User: A phenylalanine lies among leucines and glutamates at a mostly helical site on my target, the DUF5105 domain-containing protein from Schaalia cardiffensis.

Target: MSSQSAQAETSAPSGSGANQQLVKELKEFGISPSSEQVATLLRADTELAQLENLGLDLQLLAKTFVDKISYEVSDAQVQGDTALVTIRVSIPDFNEEASRGLEEAFTQKVAESGIDPMAPDEATLIKLFSDTVNEYLASSSFPMKSDDFTVEYVRKNGTWEMKDPTDFDRALAEFMGSPQI

Starting nanobody: QVQLVESGGGLVQAGGSLRLSCAASGFSIILAVMGWYRQAPGKQRELVAAITSLGRTNYGDSVKGRFTISRGNAKNTVYLQMNSLSVEDTAVYYCARTRTSFNPDLPESDIAYWGQGTQVTVSS

Folding the sequences together gives this model.
């Protein structure tokens, strides 16, 4: 995914808590990790790494996860060449509801597959699980969670840039790895 | 060769705790529904706890709140933490694996493989 930059030269009007022009420009520059970055984070989970070794398509899972992330830039407070930008990030939530939905979907796929339940081919079963996880994750039924992040932007030569994109990436990784409420 | 080997049983006083382990070999537990059954002398075998691949659990009514099932996928092992034991918990405890069904109720008809069992004896 692209690095985050914006082209804005105007200050926000006071009273609304937003520089509406800057908010519009930032909304047009997505703030999304690459699927490679997500895959790296997922591989740090011992169980997911073991599943990948058994045949789960972790690269595809990471891409599907990234495709489900949404960003909403809701506010920008400009002070000279700096701005505090509020970004609402929504990501898939691997909670108990998601686990139940995955298990129900997988049970149905196994029942439809013709696999011998007493002597299943493990590679086929892992492939079927991999497909199920990706399909369910992509669906509108998969639960989502959201949080707000305040991110500092600085203006350099007429272009707004995130001051510390590494800090935002770190905060996002923590959000992806922890429950919000 | 599917094999389930229980350990951690023994004699414990009422109010005490035990942790059972079930080491699996010949298959990966990561996509399995695993569980524990027990059979007390003169009684039918009954479900104690089950855990699905995604961590959903089901407990027998008599052990809810006192027992906790967990899984260690890296060690291919399932655990049963038993707290607040009473003499009614005295039984042989069996590790169990379903066929490919993902029913967290873990009905006995779905059990494909059983361990040999480990004795738990709770003294008053």
């Amino acid at each position: 995914m692209s690095s985050q930059s914006a082209q804005a030269e105007t200050s926000a009007p006071s009273g609304s808590g937003a520089n509406q022009q800057l908010v519009k420009e930032l909304k047009e520059f997505g703030i999304s990790p690459s699927s490679e970055q997500v895959a790296t984070l997922l591989r740090a989970d011992t169980e997911l790494a073991q599943l990948e070794n058994l045949g789960l398509d972790l690269q595809l899972l990471a891409k599907t996860f990234v495709d489900k992330i949404s960003y909403e830039v809701s506010d920008a407070q400009v002070q000279g060449d700096t701005a505090l930008v509020t970004i609402r990030v929504s990501i898939p939530d691997f909670n108990e509801e998601a686990s139940r939905g995955l298990e129900e979907a997988f049970t149905q796929k196994v029942a439809e597959s013709g696999i011998d339940p007493m002597a299943p081919d493990e590679a086929t079963l892992i492939k079927l699980f991999s497909d199920t996880v990706n399909e369910y994750l992509a669906s509108s039924s998969f639960p989502m969670k959201s949080d707000d992040f305040t991110v500092e932007y600085v203006r350099k030569n007429g272009t707004w840039e995130m001051k510390d994109p590494t800090d935002f990436d770190r905060a996002l990784a923590e959000f992806m790895g922890s429950p919000q409420i | 060769q599917v094999q389930l080997v229980e350990s951690g049983g023994g004699l414990v006083q009422a109010g005490g705790s035990l942790r059972l382990s079930c080491a699996a070999s010949g298959f990966s537990i990561i996509l399995a529904v695993m569980g524990w059954y027990r059979q007390a002398p003169g009684k039918q075998r009954e479900l104690v706890a089950a855990i699905t691949s995604l961590g959903r659990t089901n407990y027998g009514d008599s052990v809810k709140g006192r027992f906790t099932i967990s899984r260690g996928n890296a060690k291919n092992t399932v655990y049963l933490q038993m707290n607040s034991l009473s003499v009614e918990d005295t039984a042989v405890y069996y590790c169990a694996r379903t066929r490919t069904s993902f029913n967290p109720d873990l009905p006995e008809s779905d059990i494909a493989y059983w361990g040999q069992g480990t004795q738990v004896t709770v003294s008053s």

Expert: That is target F106, numbering each chain sequentially rather than by an antibody scheme. Every structure and outcome here reflects a prediction model's view of the interface, not an experiment. Each step is compared with the template, the best design so far. The starting nanobody has no reliable placement, so its contacts are unknown.

User: Would ordering R56F in CDR2, with T100V and F102Y in CDR3, give me a better binder?

Expert: No, the prediction is an equivalent binder, so the template stays. V100 nestles against target F106, V110, P117, P120 and L125, and hydrogen bonds involving backbone link V100 to target P117 and Y102 to target T107. These contacts don't explain the lack of gain.

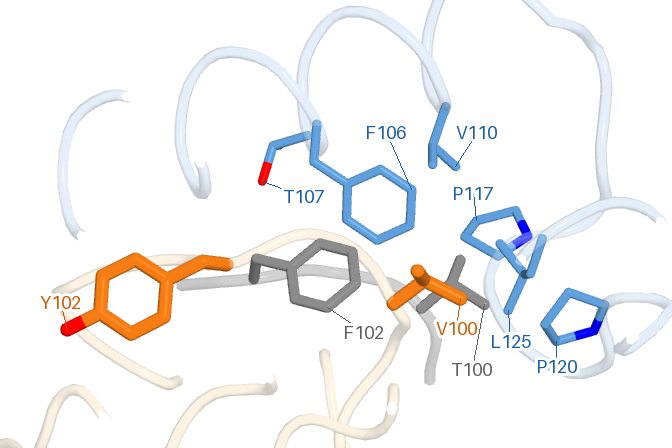
T100V and F102Y near target F106, T107 and P117, with old side chains gray, new ones orange and target residues blue. The close-ups each come from a single predicted structure, whose polar contacts are dashed; the text goes by what most predictions agree on, which may be fewer bonds.

User: Were the binder to carry L54T in CDR2, with R99L and F102L in CDR3, how would it fare?

Expert: Likely on par with the template. Its placement remains uncertain, leaving no contacts to interpret.

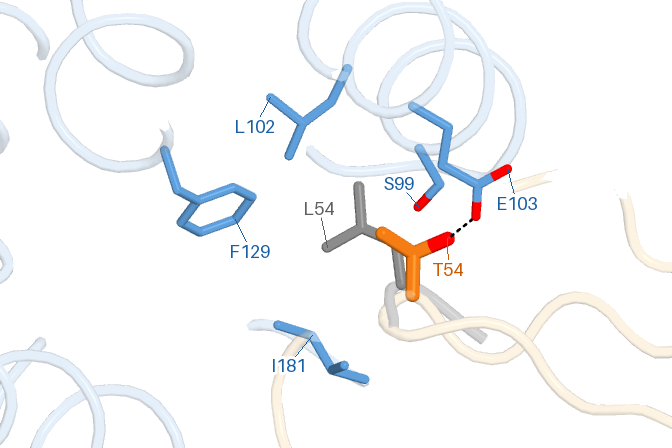
L54T with target L102, E103 and F129.

User: How would binding shift with L31P in CDR1, plus T52G and R56K in CDR2?

Expert: It is predicted to weaken. No dependable pose emerges, though proline and glycine may disturb the loops' shapes.

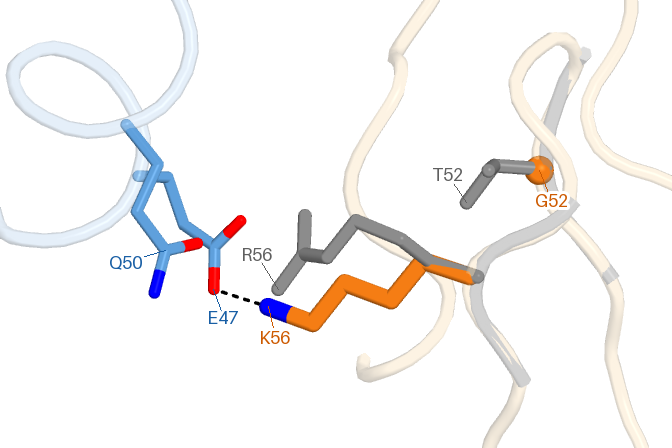
R56K and T52G with target E47 and Q50, the old binder overlaid on the new pose.

User: Against the template, do S53P and L54K in CDR2 improve binding?

Expert: No, predicted binding declines. The loop gains rigidity and a positive charge, but without a credible pose neither can be blamed.

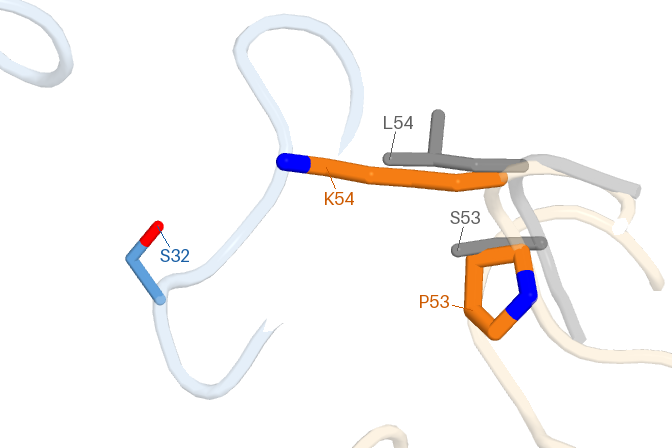
L54K and S53P with target S32, the old binder overlaid on the new pose.

User: In the model, do L54H and R99I tighten or loosen the complex?

Expert: Neither; modelled binding is about the same. Removing this CDR3 charge while making CDR2 more polar leaves the placement unresolved.

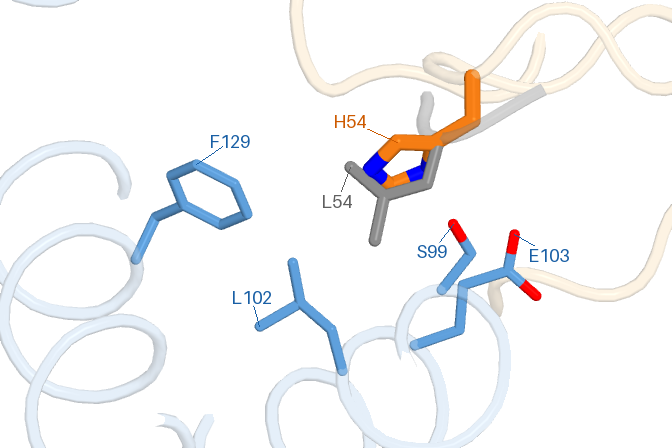
L54H with target S99, L102, E103 and F129.

User: Do L31W, T52W and the CDR3 substitution A112F reduce affinity?

Expert: Yes, computed affinity seems to decrease. The large rings may be hard to accommodate, but no trustworthy structure confirms that.

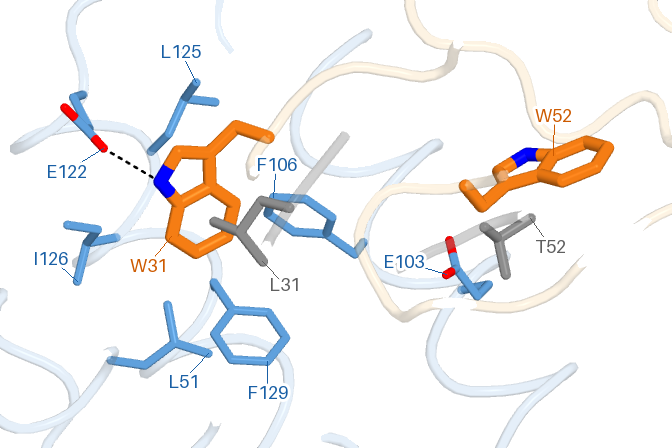
L31W and T52W with target E103, F106 and F129.

User: Would ordering I30D and L31F in CDR1, with L54H, get me a better binder?

Expert: No, a worse one is expected. With the pose undetermined, the substitutions' effects can't be separated.

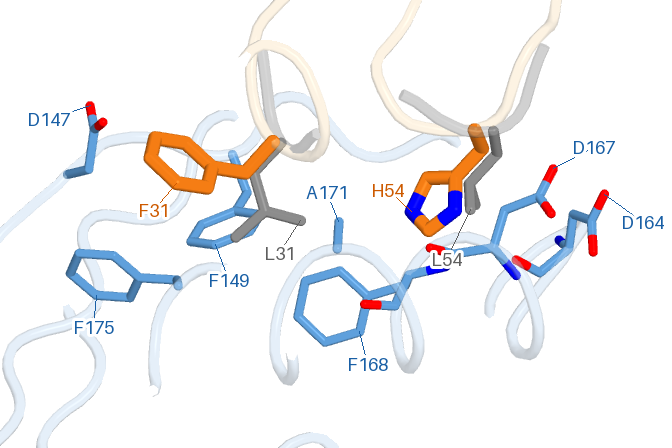
L54H and L31F with target F149, F168 and F175, the old binder overlaid on the new pose.

User: How would a binder carrying L31V, T52S and R56L fare?

Expert: Likely worse than the template, by prediction. Smaller side chains may offer less surface to bury, though there are no reliable contacts to check.

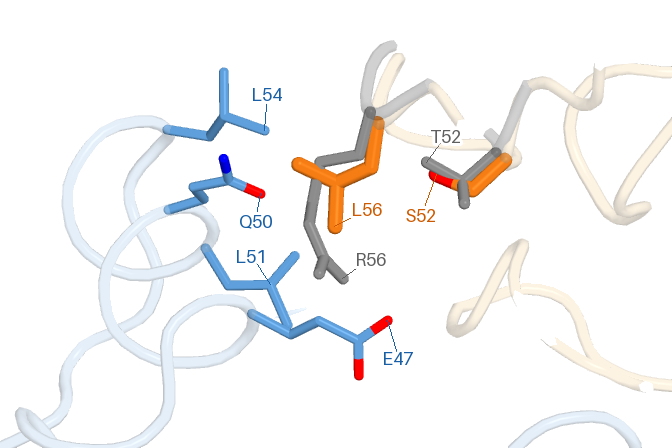
R56L and T52S with target E47, Q50 and L51, the old binder overlaid on the new pose.

User: How would binding shift with L31A, R99G and T100M?

Expert: Modelled binding weakens, again without a settled placement. Lost bulk in CDR1 or a floppier CDR3 could contribute.

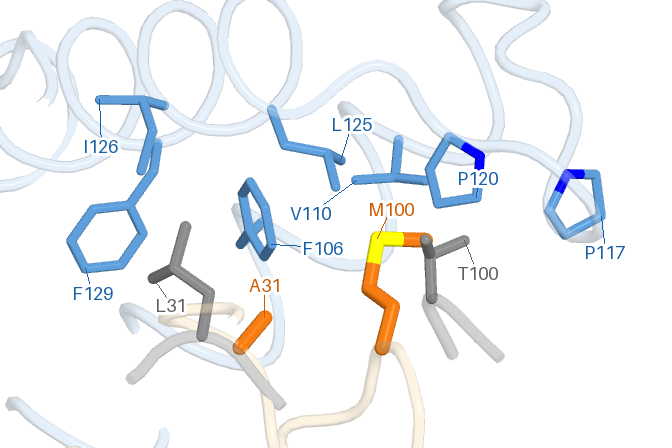
T100M and L31A with target F106, V110 and L125.

User: Do T100I and F102S in CDR3 improve on the template, still the starting sequence?

Expert: Yes, predicted binding improves greatly, and this becomes the template. I100 rests on target V110 and makes a backbone-to-backbone hydrogen bond with target P117. S102 lies against target E103, E104 and T107, with a backbone hydrogen bond to T107. A branched hydrophobe plausibly suits the greasy patch and a small polar residue its polar rim, though neither substitution is tested alone.

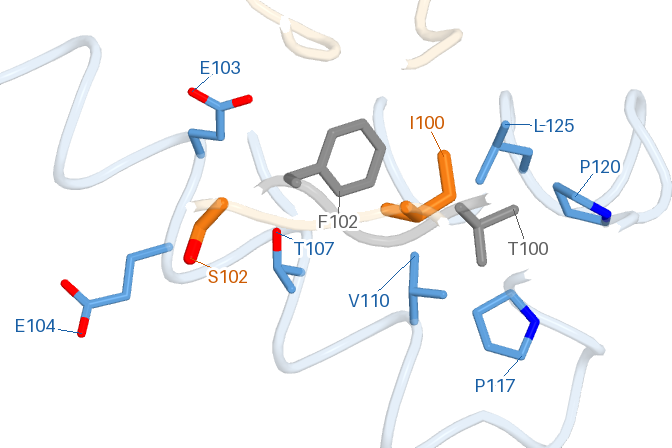
T100I and F102S with target E103, T107, V110 and P117.

User: Do F27Q in CDR1, with S101V and S102N in CDR3, tighten or loosen the complex?

Expert: In the template, F27 grazes target E122, S101 brushes target E103 and T107, and S102 holds that polar rim. The modelled complex loosens greatly. Q27 and V101 make only glancing contact, and N102 keeps just target E103. Although binder R56 gains packing on E103, the backbone hydrogen bonds at binder positions 53, 100 and 102 disappear, suggesting that CDR2 and CDR3 both sit less well.

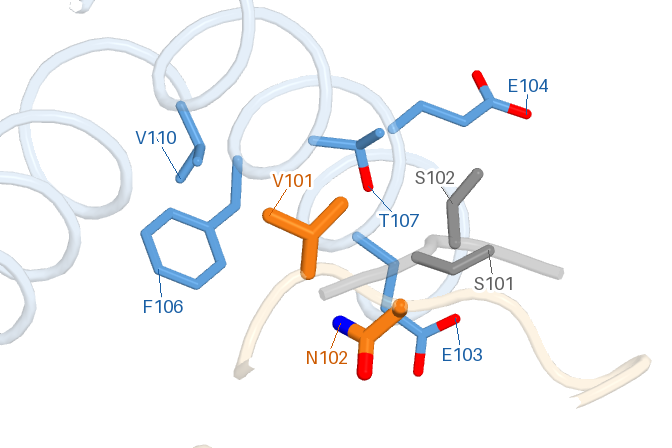
S102N and S101V with target E103, E104 and T107.

User: Do F27R and S28R in CDR1, with I111L in CDR3, reduce affinity?

Expert: F27 skims target E122, S28 has a backbone hydrogen bond to it, and I111 just reaches target M118. Yes, predicted affinity falls sharply. The binder no longer has a clear placement, so arginines near a glutamate apparently guarantee no salt bridge.

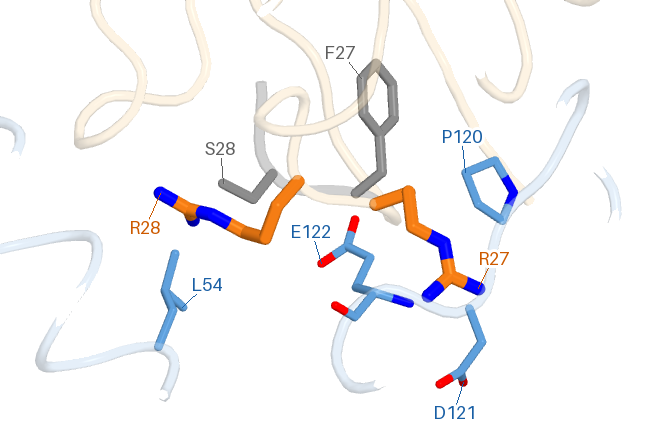
S28R and F27R with target D121 and E122, the variant overlaid on the earlier design's pose.

User: Would ordering F27Y, L54F and S101H give me a better binder?

Expert: F27 and S101 touch only lightly, while binder L54 meets target L102, E103 and F129, with a backbone hydrogen bond to E103. No, a worse binder is predicted. F54 and H101 both reach target F106, and H101 hydrogen-bonds to target T107. However, binder S53 loses its hold on target E103 and F106, and binder R56 leaves target R100. The added bulk may displace useful neighbours.

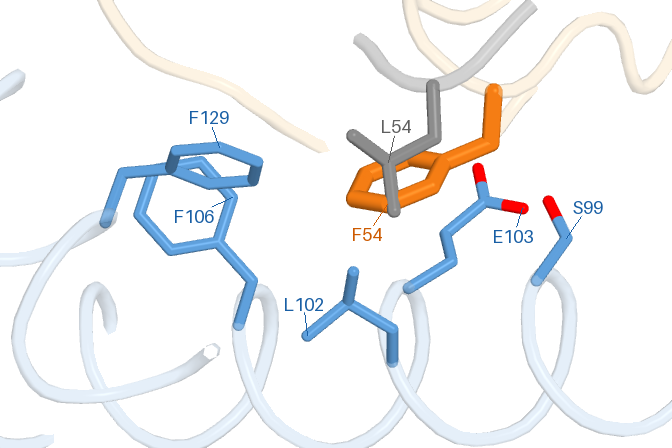
L54F with target L102, E103, F106 and F129.

User: How would the binder fare with G26Y in CDR1, plus I100M and Y113H in CDR3?

Expert: G26 grazes target E122, Y113 brushes target M118 and A119, and I100 engages target V110 and P117. The prediction is far worse than the template, and the pose becomes uncertain. Flexible methionine may fit less well than branched isoleucine, but the other substitutions could be responsible.

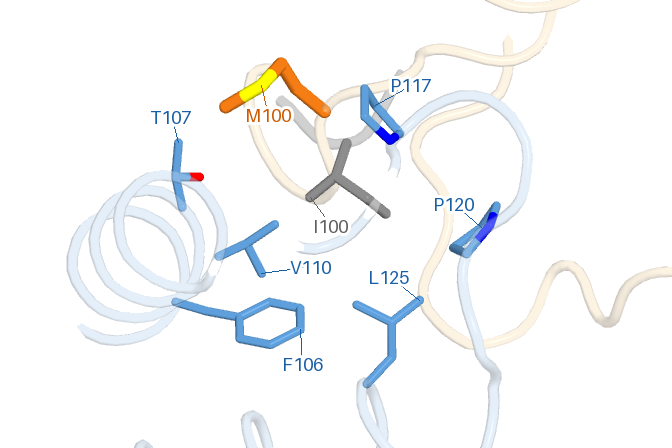
I100M with target F106, V110 and P117.

User: How would binding shift with I30R, L31F and S53M?

Expert: I30 leans on target L51, and L31 on target L51, L125, I126 and F129. S53 touches target F106 and has a backbone hydrogen bond to target E103. Binding is predicted to strengthen, making this the template. R30 keeps L51 and adds a salt bridge to target E47. F31 trades L51 for F106, while M53 covers target E103, F106 and F129. Charge pairing and fuller hydrophobic packing probably outweigh losses such as I100's backbone bond. L31F also appears in a losing step alongside I30D and L54H, so context seems to matter.

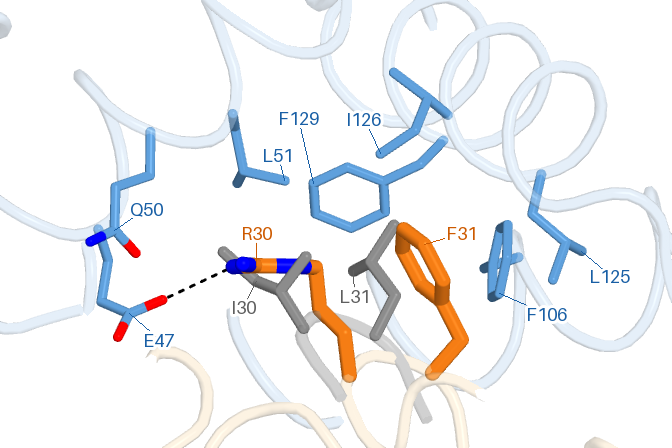
L31F and I30R with target E47, L51, F106 and F129.

User: Compared with that template, do F31Y and L54T improve binding?

Expert: F31 sits among target F106, L125, I126 and F129, and binder L54 against target S99, L102 and E103. No, computed binding declines. Y31 loses I126, T54 loses L102 despite an extra hydrogen bond to E103, and binder S28 loses its bond to target E122. Added hydroxyls seem a poor trade for hydrophobic contact here.

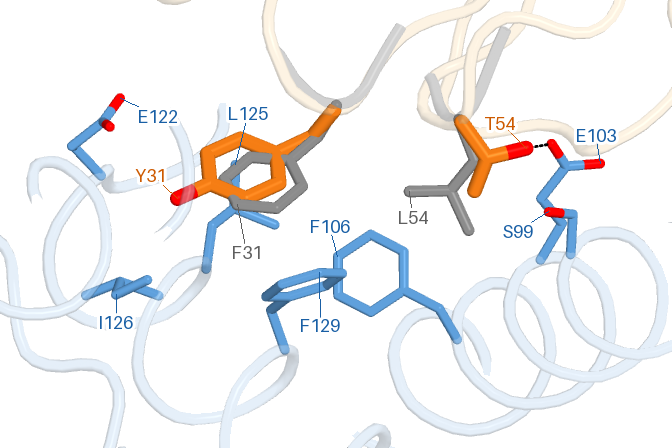
F31Y and L54T with target E103, F106, I126 and F129.

User: Do R99F, I100V and A112D, all in CDR3, tighten or loosen the complex?

Expert: R99 lies on target P117 and M118, I100 on target F106, V110 and P120, and A112 on target M118. The modelled complex tightens, and these substitutions are kept. F99 spreads over target I115, P117, P120 and L125, V100 meets target F106, T107 and V110, and D112 hardly makes contact. Binder V2 and F27 gain packing on target M118 and P120 respectively, and binder R97 hydrogen-bonds to the backbone of target P117. The ring probably suits this nonpolar loop, perhaps with the smaller valine making room, but no step isolates either.

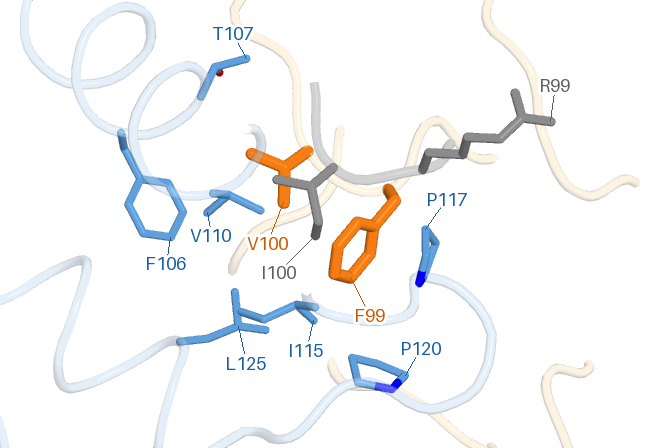
I100V and R99F with target F106, I115, P117 and P120.

User: Which design is best overall?

Expert: The one carrying I30R, L31F, S53M, R99F, T100V, F102S and A112D. It is predicted to bind far better than the start, with moderate confidence in its interface.

Final sequence: QVQLVESGGGLVQAGGSLRLSCAASGFSIRFAVMGWYRQAPGKQRELVAAITMLGRTNYGDSVKGRFTISRGNAKNTVYLQMNSLSVEDTAVYYCARTFVSSNPDLPESDIDYWGQGTQVTVSS

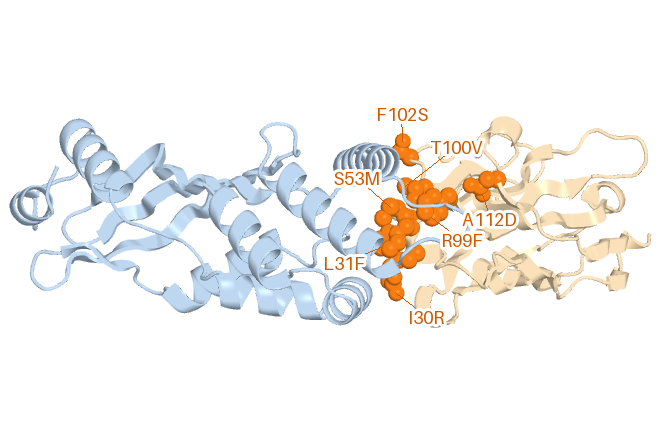
The whole final complex, target pale blue and binder pale orange, with side chains that differ from the start as orange spheres.

User: What does this target want from a binder?

Expert: The predictions favor hydrophobic cover around target F106, supplied by phenylalanine at binder position 31, methionine at 53 and a branched valine or isoleucine at 100. Beside these, they favor phenylalanine at 99 against the target's proline-bearing loop, and leucine at 54 against target L102. At the edges, they favor arginine at 30 for target E47 and a small serine at 102 by target T107, while binder T52 and R56 engage target E103.

Because substitutions come in groups, these preferences are inferences. The predictions lean against designs with methionine at 100, asparagine at 102, arginines at 27 and 28, or a smaller, bulkier or hydroxyl-bearing residue at 31, and against added bulk that dislodges existing contacts.